User: The target is an HTH tetR-type domain-containing protein from Alphaproteobacteria.

Target sequence: MDIMSRGPRKGAKSQGDTATREAEVVAAAAELFARDGYAGTSIRDIGEKVGLLGGSLYYYIRSKEALFVRIHDDALQTAEDRIRAAIEGVTDPNARLATACRTLLAIQLDPNSLTTPLMNDFRSVPGNVREQLVERRDAFEDLFRDLVREASLPAGVDREVYRILLLTTLNSAASWYRPGRLSLDEVAQQILRTYSIT

Starting minibinder: SRDIEMVKDYKKSLVRPAKKLAEIFKVSVPSLEKSDDFEELFDELRIAVGSKNESFKEAADILDNAYSFASKLLKKLQ

Folding the sequences together gives this model.
């Protein structure tokens, strides 16, 4: 990522120390963006969380915008890679769609993820930042567009509309899912039944 | 209980895809302006979408089925 590798280094830092600091900066930013939102997070807040101030700080954080875009894009790429791995050996089109949906739900409901909220809350960012997210989001949606195209769906349903409704349902899971009598697998099965994915 | 609150929140969450559908077809659905009980929402949505293109009302049926199931589940839990 350009924002983490740009500019001359000050002092005698090793390459290994720089990579560790970059990872710490990215993790701190992801946590703060998820907790406080884009607008509620400042570059100073991120620097204070990792113990970087002054010139050292700007070496790692050139732009809040670029850092958010990087974190968002990395989160979507990781989610896409995990879904593609999960469906790799599955040949039945409806089983491929079902497996992709279950995997996305697991990603969306992972209590340990620092980046899942960023995948979902892109509407709270300024328009110029949101425009930079479009390419990666379109690429992620293409995965589901392909899966839906190949699936057996009820007659008469528009496949683009179907995909949008399905992803809207799956991506909102963190706002309503609570562990209890129904397991995640049972919730996934109910959603799949509602969307005619047997 | 947590199960009851989860099902209530799931029912409310169905307003999001309903708004998306209304936006896609550029239709007005008065029940989307109300904050609670969406019993009539999906019938209104189906009618409004169907007036634009009859073949699209099946998408509203997906949401109506999800809402009906959640309502039945909530009734059993209460």
């Amino acid at each position: 990522m350009d924002i983490m590798s740009r500019g001359p280094r000050k002092g005698a830092k090793s390459q290994g120390d720089t990579a560790t600091r970059e990872a710490e900066v990215v993790a701190a930013a992801a946590e703060l963006f998820a907790r406080d939102g884009y607008a509620g997070t400042s570059i100073r807040d991120i620097g204070e969380k990792v113990g970087l101030l002054g010139g050292s700080l700007y070496y790692y954080i050139r732009s809040k915008e670029a850092l958010f875009v990087r974190i968002h894009d990395d989160a979507l790429q990781t989610a896409e890679d995990r879904i593609r791995a999960a469906i790799e050996g599955v040949t039945d089109p409806n089983a491929r769609l079902a497996t992709a949906c279950r995997t996305l739900l697991a990603i969306q409901l992972d209590p340990n993820s620092l980046t899942t909220p960023l995948m979902n809350d892109f509407r709270s960012v300024p328009g110029n930042v949101r425009e930079q997210l479009v390419e990666r989001r379109d690429a992620f949606e293409d995965l589901f567009r392909d899966l839906v195209r190949e699936a057996s769906l009820p007659a008469g349903v528009d496949r683009e509309v179907y995909r949008i409704l399905l992803l809207t349902t799956l991506n909102s899971a963190a706002s309503w899912y609570r562990p209890g009598r129904l397991s995640l697998d049972e919730v996934a099965q109910q959603i799949l039944r509602t969307y005619s994915i047997t | 209980s947590r199960d009851i609150e989860m099902v209530k929140d799931y029912k409310k969450s169905l307003v999001r895809p309903a708004k998306k559908l209304a936006e896609i077809f550029k239709v007005s659905v008065p029940s989307l302006e109300k904050s609670d009980d969406f019993e009539e929402l999906f019938d209104e949505l189906r009618i409004a979408v169907g007036s634009k293109n009859e073949s699209f009302k099946e998408a509203a049926d997906i949401l109506d089925n999800a809402y009906s199931f959640a309502s039945k589940l909530l009734k059993k839990l209460q």

All structures and binding effects here are computed, not measured.

Would the binder substitution Y10I tighten or loosen the grip on the target?

Reply: Loosen it, by prediction. Tyr10, in the binder's first helix, rests against target Trp176, and the isoleucine mutant cannot be placed reliably. A branched aliphatic side chain may be a poor replacement for a ring beside tryptophan. The starting design remains the template.

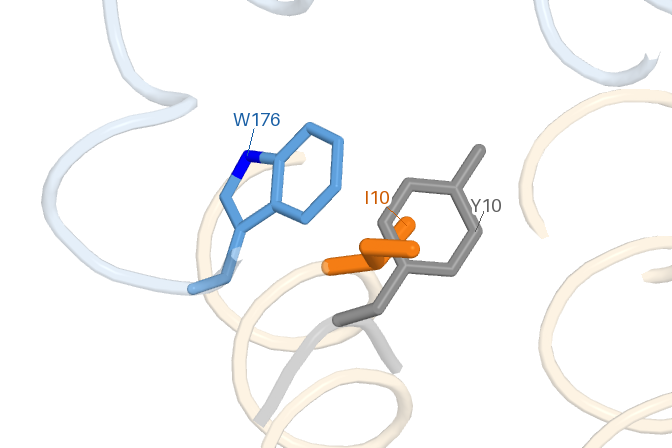
Y10I beside target Trp176, with the old side chain gray, the new one orange and target residues blue. Dashes in these pictures mark polar contacts in a single prediction; the text follows the consensus of the predictions, so the two can differ.

User: Would P17T/L21Y/F56R hurt how this binder sticks?

Reply: Yes, it's predicted to hurt. In helix 1, Pro17 meets target Thr168 and Leu21 grazes target Val161, while Phe56 in helix 3 lies against target Asp158. The mutant has no dependable binding mode, and no single substitution can be blamed.

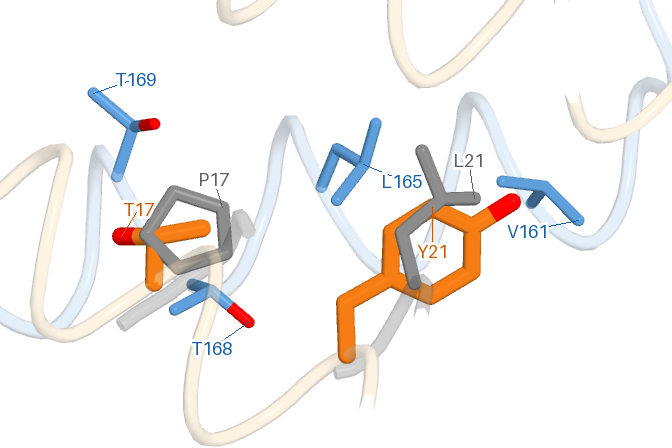
P17T and L21Y with target Val161, Leu165, Thr168 and Thr169.

User: After P17E alone, how well does it bind?

Reply: Probably less well than before. Proline's contact with target Thr168 gives way to an uncertain arrangement. Glutamate may be costly to bury there without a positive partner.

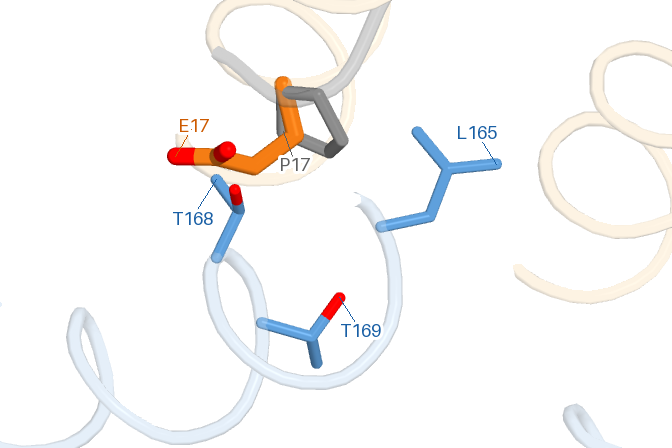
P17E overlaid on the template's pose, near target Leu165, Thr168 and Thr169.

User: Is binding increased, decreased or unchanged by Y10E/A66S?

Reply: Decreased, as modelled, with no clear placement. The binder again loses its ring against target Trp176, and Ala66 in helix 3, which brushes target Thr194, turns polar. Losing tyrosine could be enough, judging by Y10I.

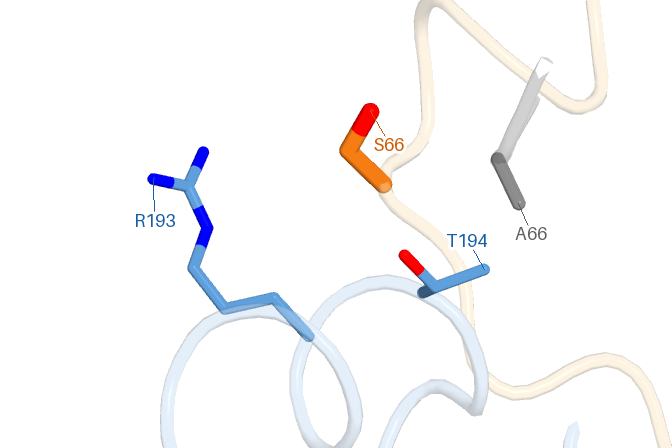
A66S overlaid on the template's pose, near target Arg193 and Thr194.

User: What happens if we go with M6Q/K20R/L77K?

Reply: Predicted binding gets weaker. Met6 in helix 1 nestles among target Trp176, Tyr177, Arg178 and Leu182, where polar glutamine may fit poorly. Binder position 20, near target Arg123, stays positive, and position 77, near target Arg181, becomes so. The mutant's own contacts are uncertain.

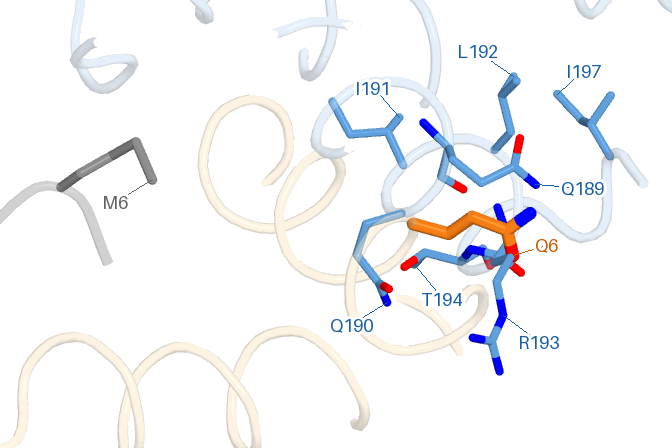
M6Q overlaid on the template's pose, with target Gln189 through Thr194 and Ile197.

User: Is binding better after A59I, or not?

Reply: No, it's expected to be worse. Ala59 in helix 3 lightly touches target Val161 and Leu165, and the mutant finds no convincing position. Those neighbors are hydrophobic, but there may be too little room for isoleucine.

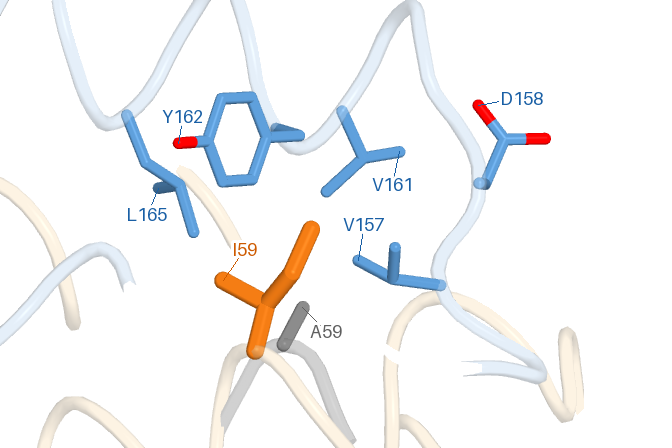
A59I overlaid on the template's pose, near target Val161, Tyr162 and Leu165.

User: Would D3N/S55A/F69K tighten or loosen the grip?

Reply: Likely loosen it. Asp3 in helix 1 forms a salt bridge with target Arg181 and hydrogen-bonds to its backbone. In helix 3, Ser55 skims target Gly156 and Phe69 leans on target Gln190. The new contacts are unresolved, but neutral asparagine cannot keep the salt bridge, which may contribute.

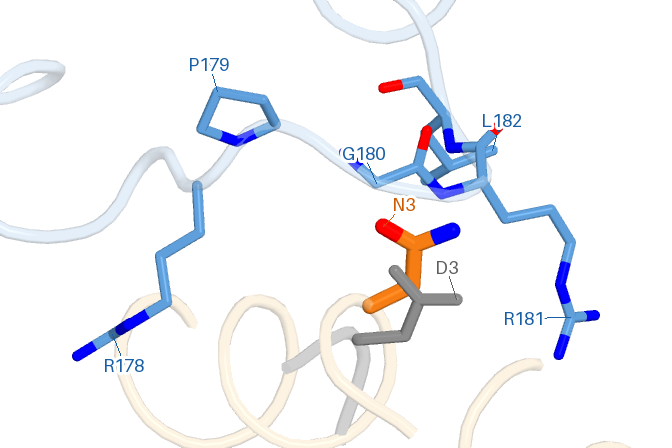
D3N overlaid on the template's pose, beside target Arg178 through Leu182.

User: Would Y10I/L21M hurt binding?

Reply: Yes, it's predicted to. As with Y10I alone, the ring against target Trp176 is gone and the docking is unreliable. Methionine at binder position 21, by target Val161, brings no rescue.

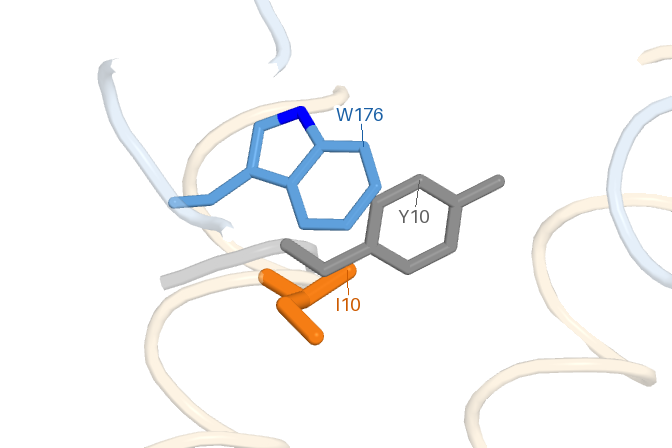
Y10I overlaid on the template's pose, beside target Trp176.

User: After R2E/D9G/K20L, how well does it bind?

Reply: Probably less well. Binder Arg2 only brushes target Arg178 and Pro179, but binder Asp9 lies against target Trp176 and pairs with Arg178. Glycine forfeits that salt bridge and may destabilize helix 1, perhaps outweighing any relief from removing lysine near target Arg123. No trustworthy complex emerges to check this.

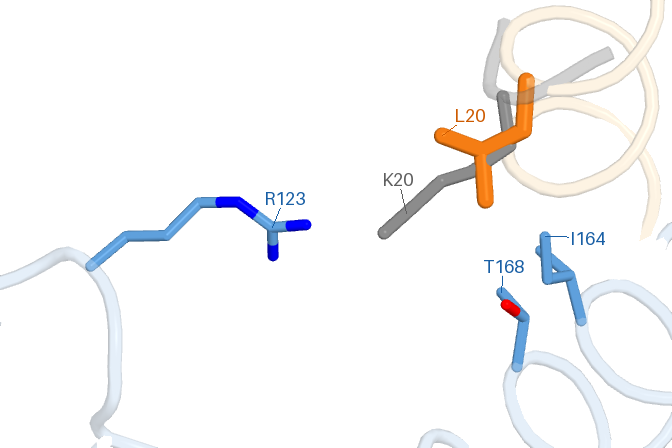
K20L with target Arg123, Ile164 and Thr168.

User: How would you classify the effect of M6E/R16H/I62T on binding?

Reply: Decreased, by prediction, with the placement in doubt. Met6 gives way to a charge beside target Trp176, and Ile62 in helix 3 to a smaller, polar residue beside target Tyr162 and Tyr195. Both plausibly cost hydrophobic contact, whereas binder Arg16 only grazes target Thr168 and Ser172.

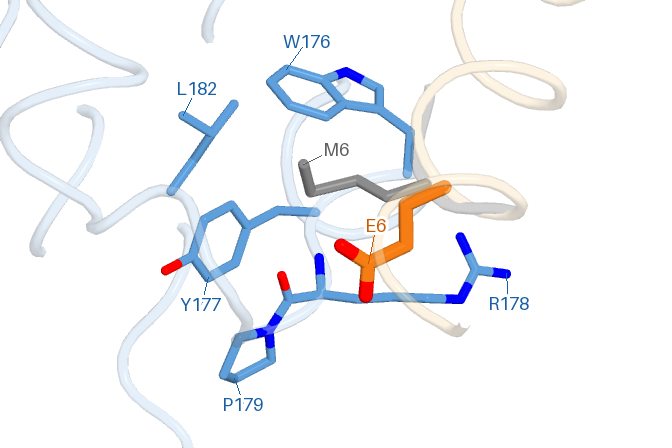
M6E overlaid on the template's pose, among target Trp176, Tyr177, Arg178 and Leu182.

User: What happens with R16E/K20H/E58K?

Reply: Predicted binding improves greatly, and this mutant becomes the template. In helix 1, His20 keeps lysine's contact with target Ile164, adds Thr168 and no longer sets a like charge by Arg123. Binder Glu16 just reaches target Thr168, while Lys58 in helix 3 settles against target Gly156, which glutamate only skimmed. Less repulsion and closer packing could both help, but the substitutions' shares cannot be separated.

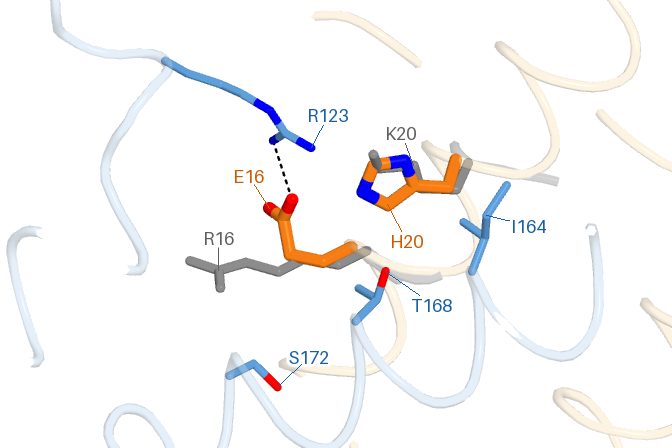
K20H and R16E with target Arg123, Ile164, Thr168 and Ser172.

User: Is binding better after L77K on this template, or not?

Reply: No, it's predicted to be far worse. Leu77, near the end of helix 3, has only a glancing contact with target Arg181, yet the mutant loses any reliable placement. Lysine may repel that arginine or unsettle the binder's own fold.

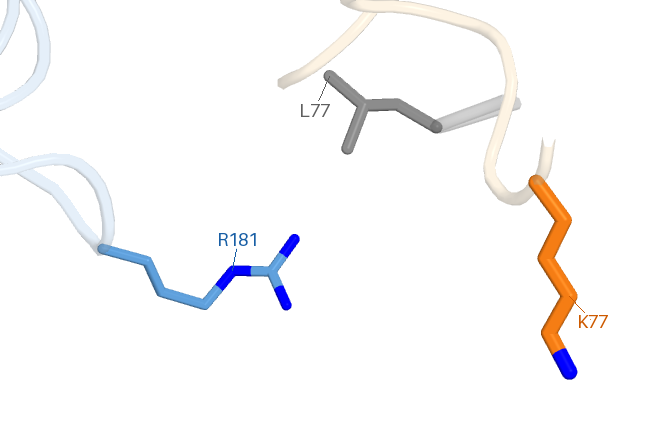
L77K overlaid on the template's pose, near target Arg181.

User: Would F69N tighten or loosen the grip?

Reply: Tighten it, as modelled, so F69N joins the template. Phe69 lies against target Gln190, whereas Asn69 has no persistent partner in this mutant. The contacts don't explain the gain.

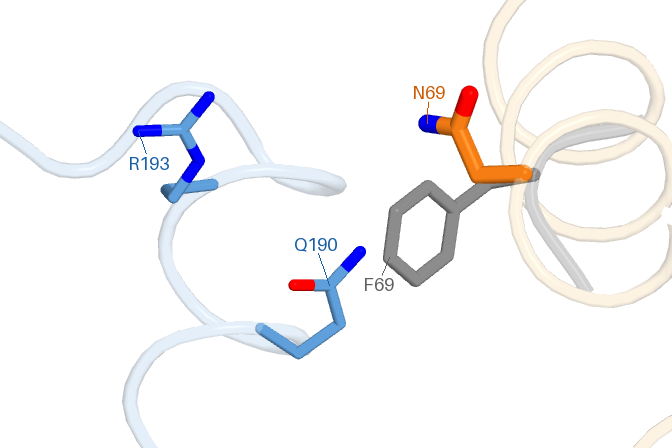
F69N with target Gln190 and Arg193.

User: Would A59V/N69S hurt how it sticks?

Reply: Yes, it's predicted to hurt badly. Binder Val59 presses on target Val161, which alanine only brushes, and neither asparagine nor serine at 69 holds a steady contact. Together with A59I, this suggests crowding at 59, though N69S may share the blame.

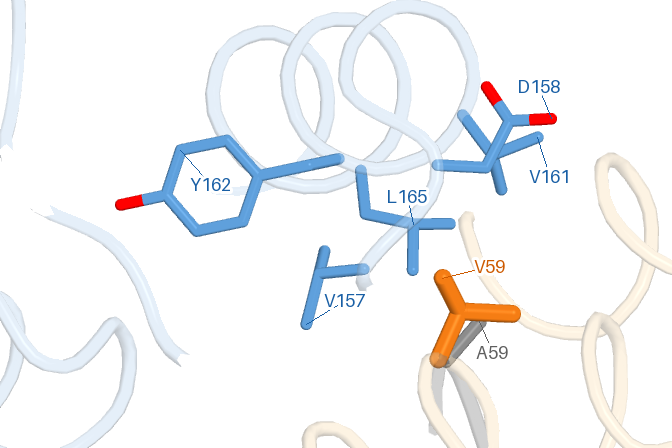
A59V with target Val157, Asp158, Val161, Tyr162 and Leu165.

User: After R2S/K57F/K76R, how well does it bind?

Reply: Probably less well than the template. Binder Ser2 keeps arginine's hydrogen bond to the backbone of target Pro179, and positions 57 and 76 in helix 3 have no lasting target contact before or after. The contacts leave this loss unexplained.

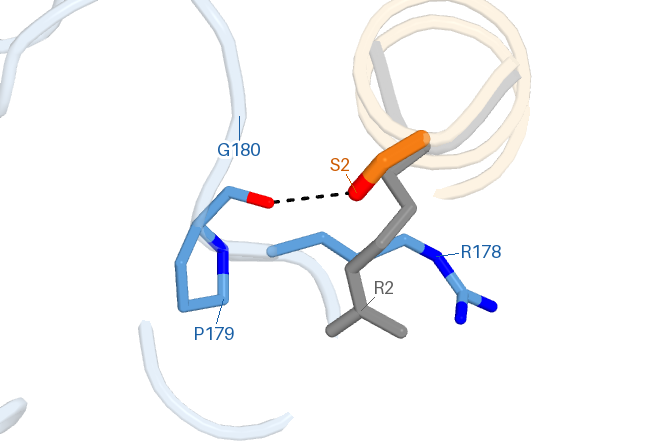
R2S with target Arg178, Pro179 and Gly180.

User: Is binding increased, decreased or unchanged by R2S/H20K?

Reply: Increased, by prediction, and both substitutions are kept. Ser2 retains the bond to target Pro179. Lys20 gives up histidine's packing and hydrogen bond with target Thr168, lying against Ile164 and Leu165 despite nearby Arg123.

Elsewhere, binder Tyr10 gains contacts with target Thr169 and Ile191 and a hydrogen bond to Thr194. Binder Met6, Leu21 and Lys58 lose touch with target Leu182, Leu165 and Gly156, respectively. The benefit may come from this reseating, though neither substitution is isolated. Lysine's return also cautions against crediting the earlier gain to removing its charge.

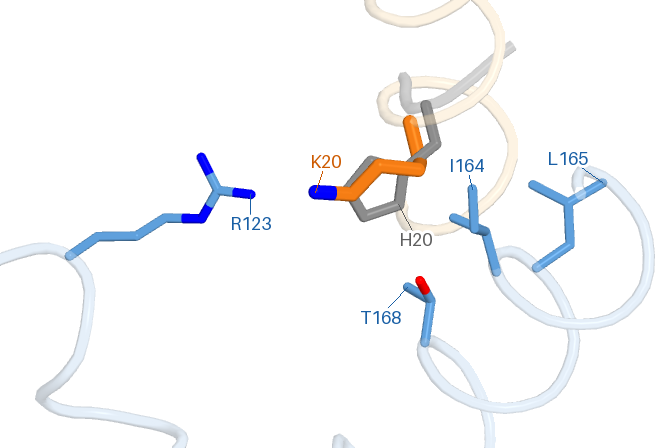
H20K with target Arg123, Ile164, Leu165 and Thr168.

User: Which design is best overall?

Reply: The one carrying R2S/R16E/E58K/F69N, predicted to bind far better than the start, with a confidently modelled interface.

Its sequence: SSDIEMVKDYKKSLVEPAKKLAEIFKVSVPSLEKSDDFEELFDELRIAVGSKNESFKKAADILDNAYSNASKLLKKLQ

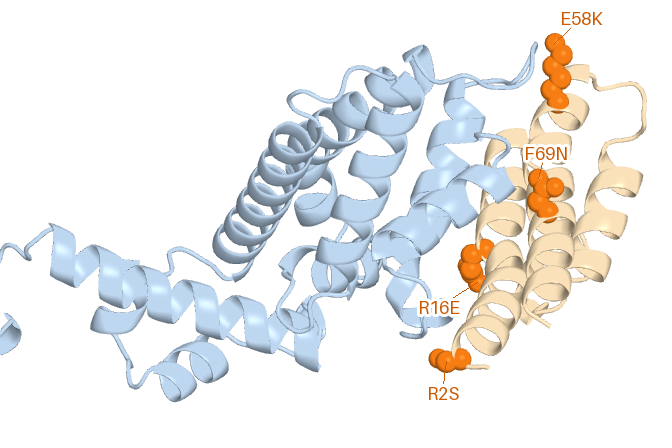
The whole final complex, with the target pale blue, the binder pale orange and side chains that differ from the start as orange spheres.

User: What does this target want from a binder?

Reply: The predictions favor hydrophobic contacts edged by complementary charges. On binder helix 1, that means a flexible, nonpolar Met6 and an aromatic Tyr10 around target Trp176, with Pro17 and Ile24 along the target helix spanning Val161 to Thr168. Acidic Asp9 and Glu23 pair with target Arg178 and Arg123, while binder Ser2 and Asp3 hydrogen-bond to the backbone of the target's Pro179 to Leu182 loop.

On helix 3, they favor hydrophobic Ile62 and Leu63 against target Leu165 and Tyr195, small Ala59 against target Val161, and Ala66 against target Thr194. Asparagine is preferred to phenylalanine at binder position 69, and in the final complex it hydrogen-bonds to the backbone of target Arg193 and Thr194.

Single substitutions argue against isoleucine at binder positions 10 or 59, glutamate at 17 and lysine at 77. Combined mutants suggest, less firmly, avoiding polar residues at 6 and 62 and keeping the acids at 3 and 9.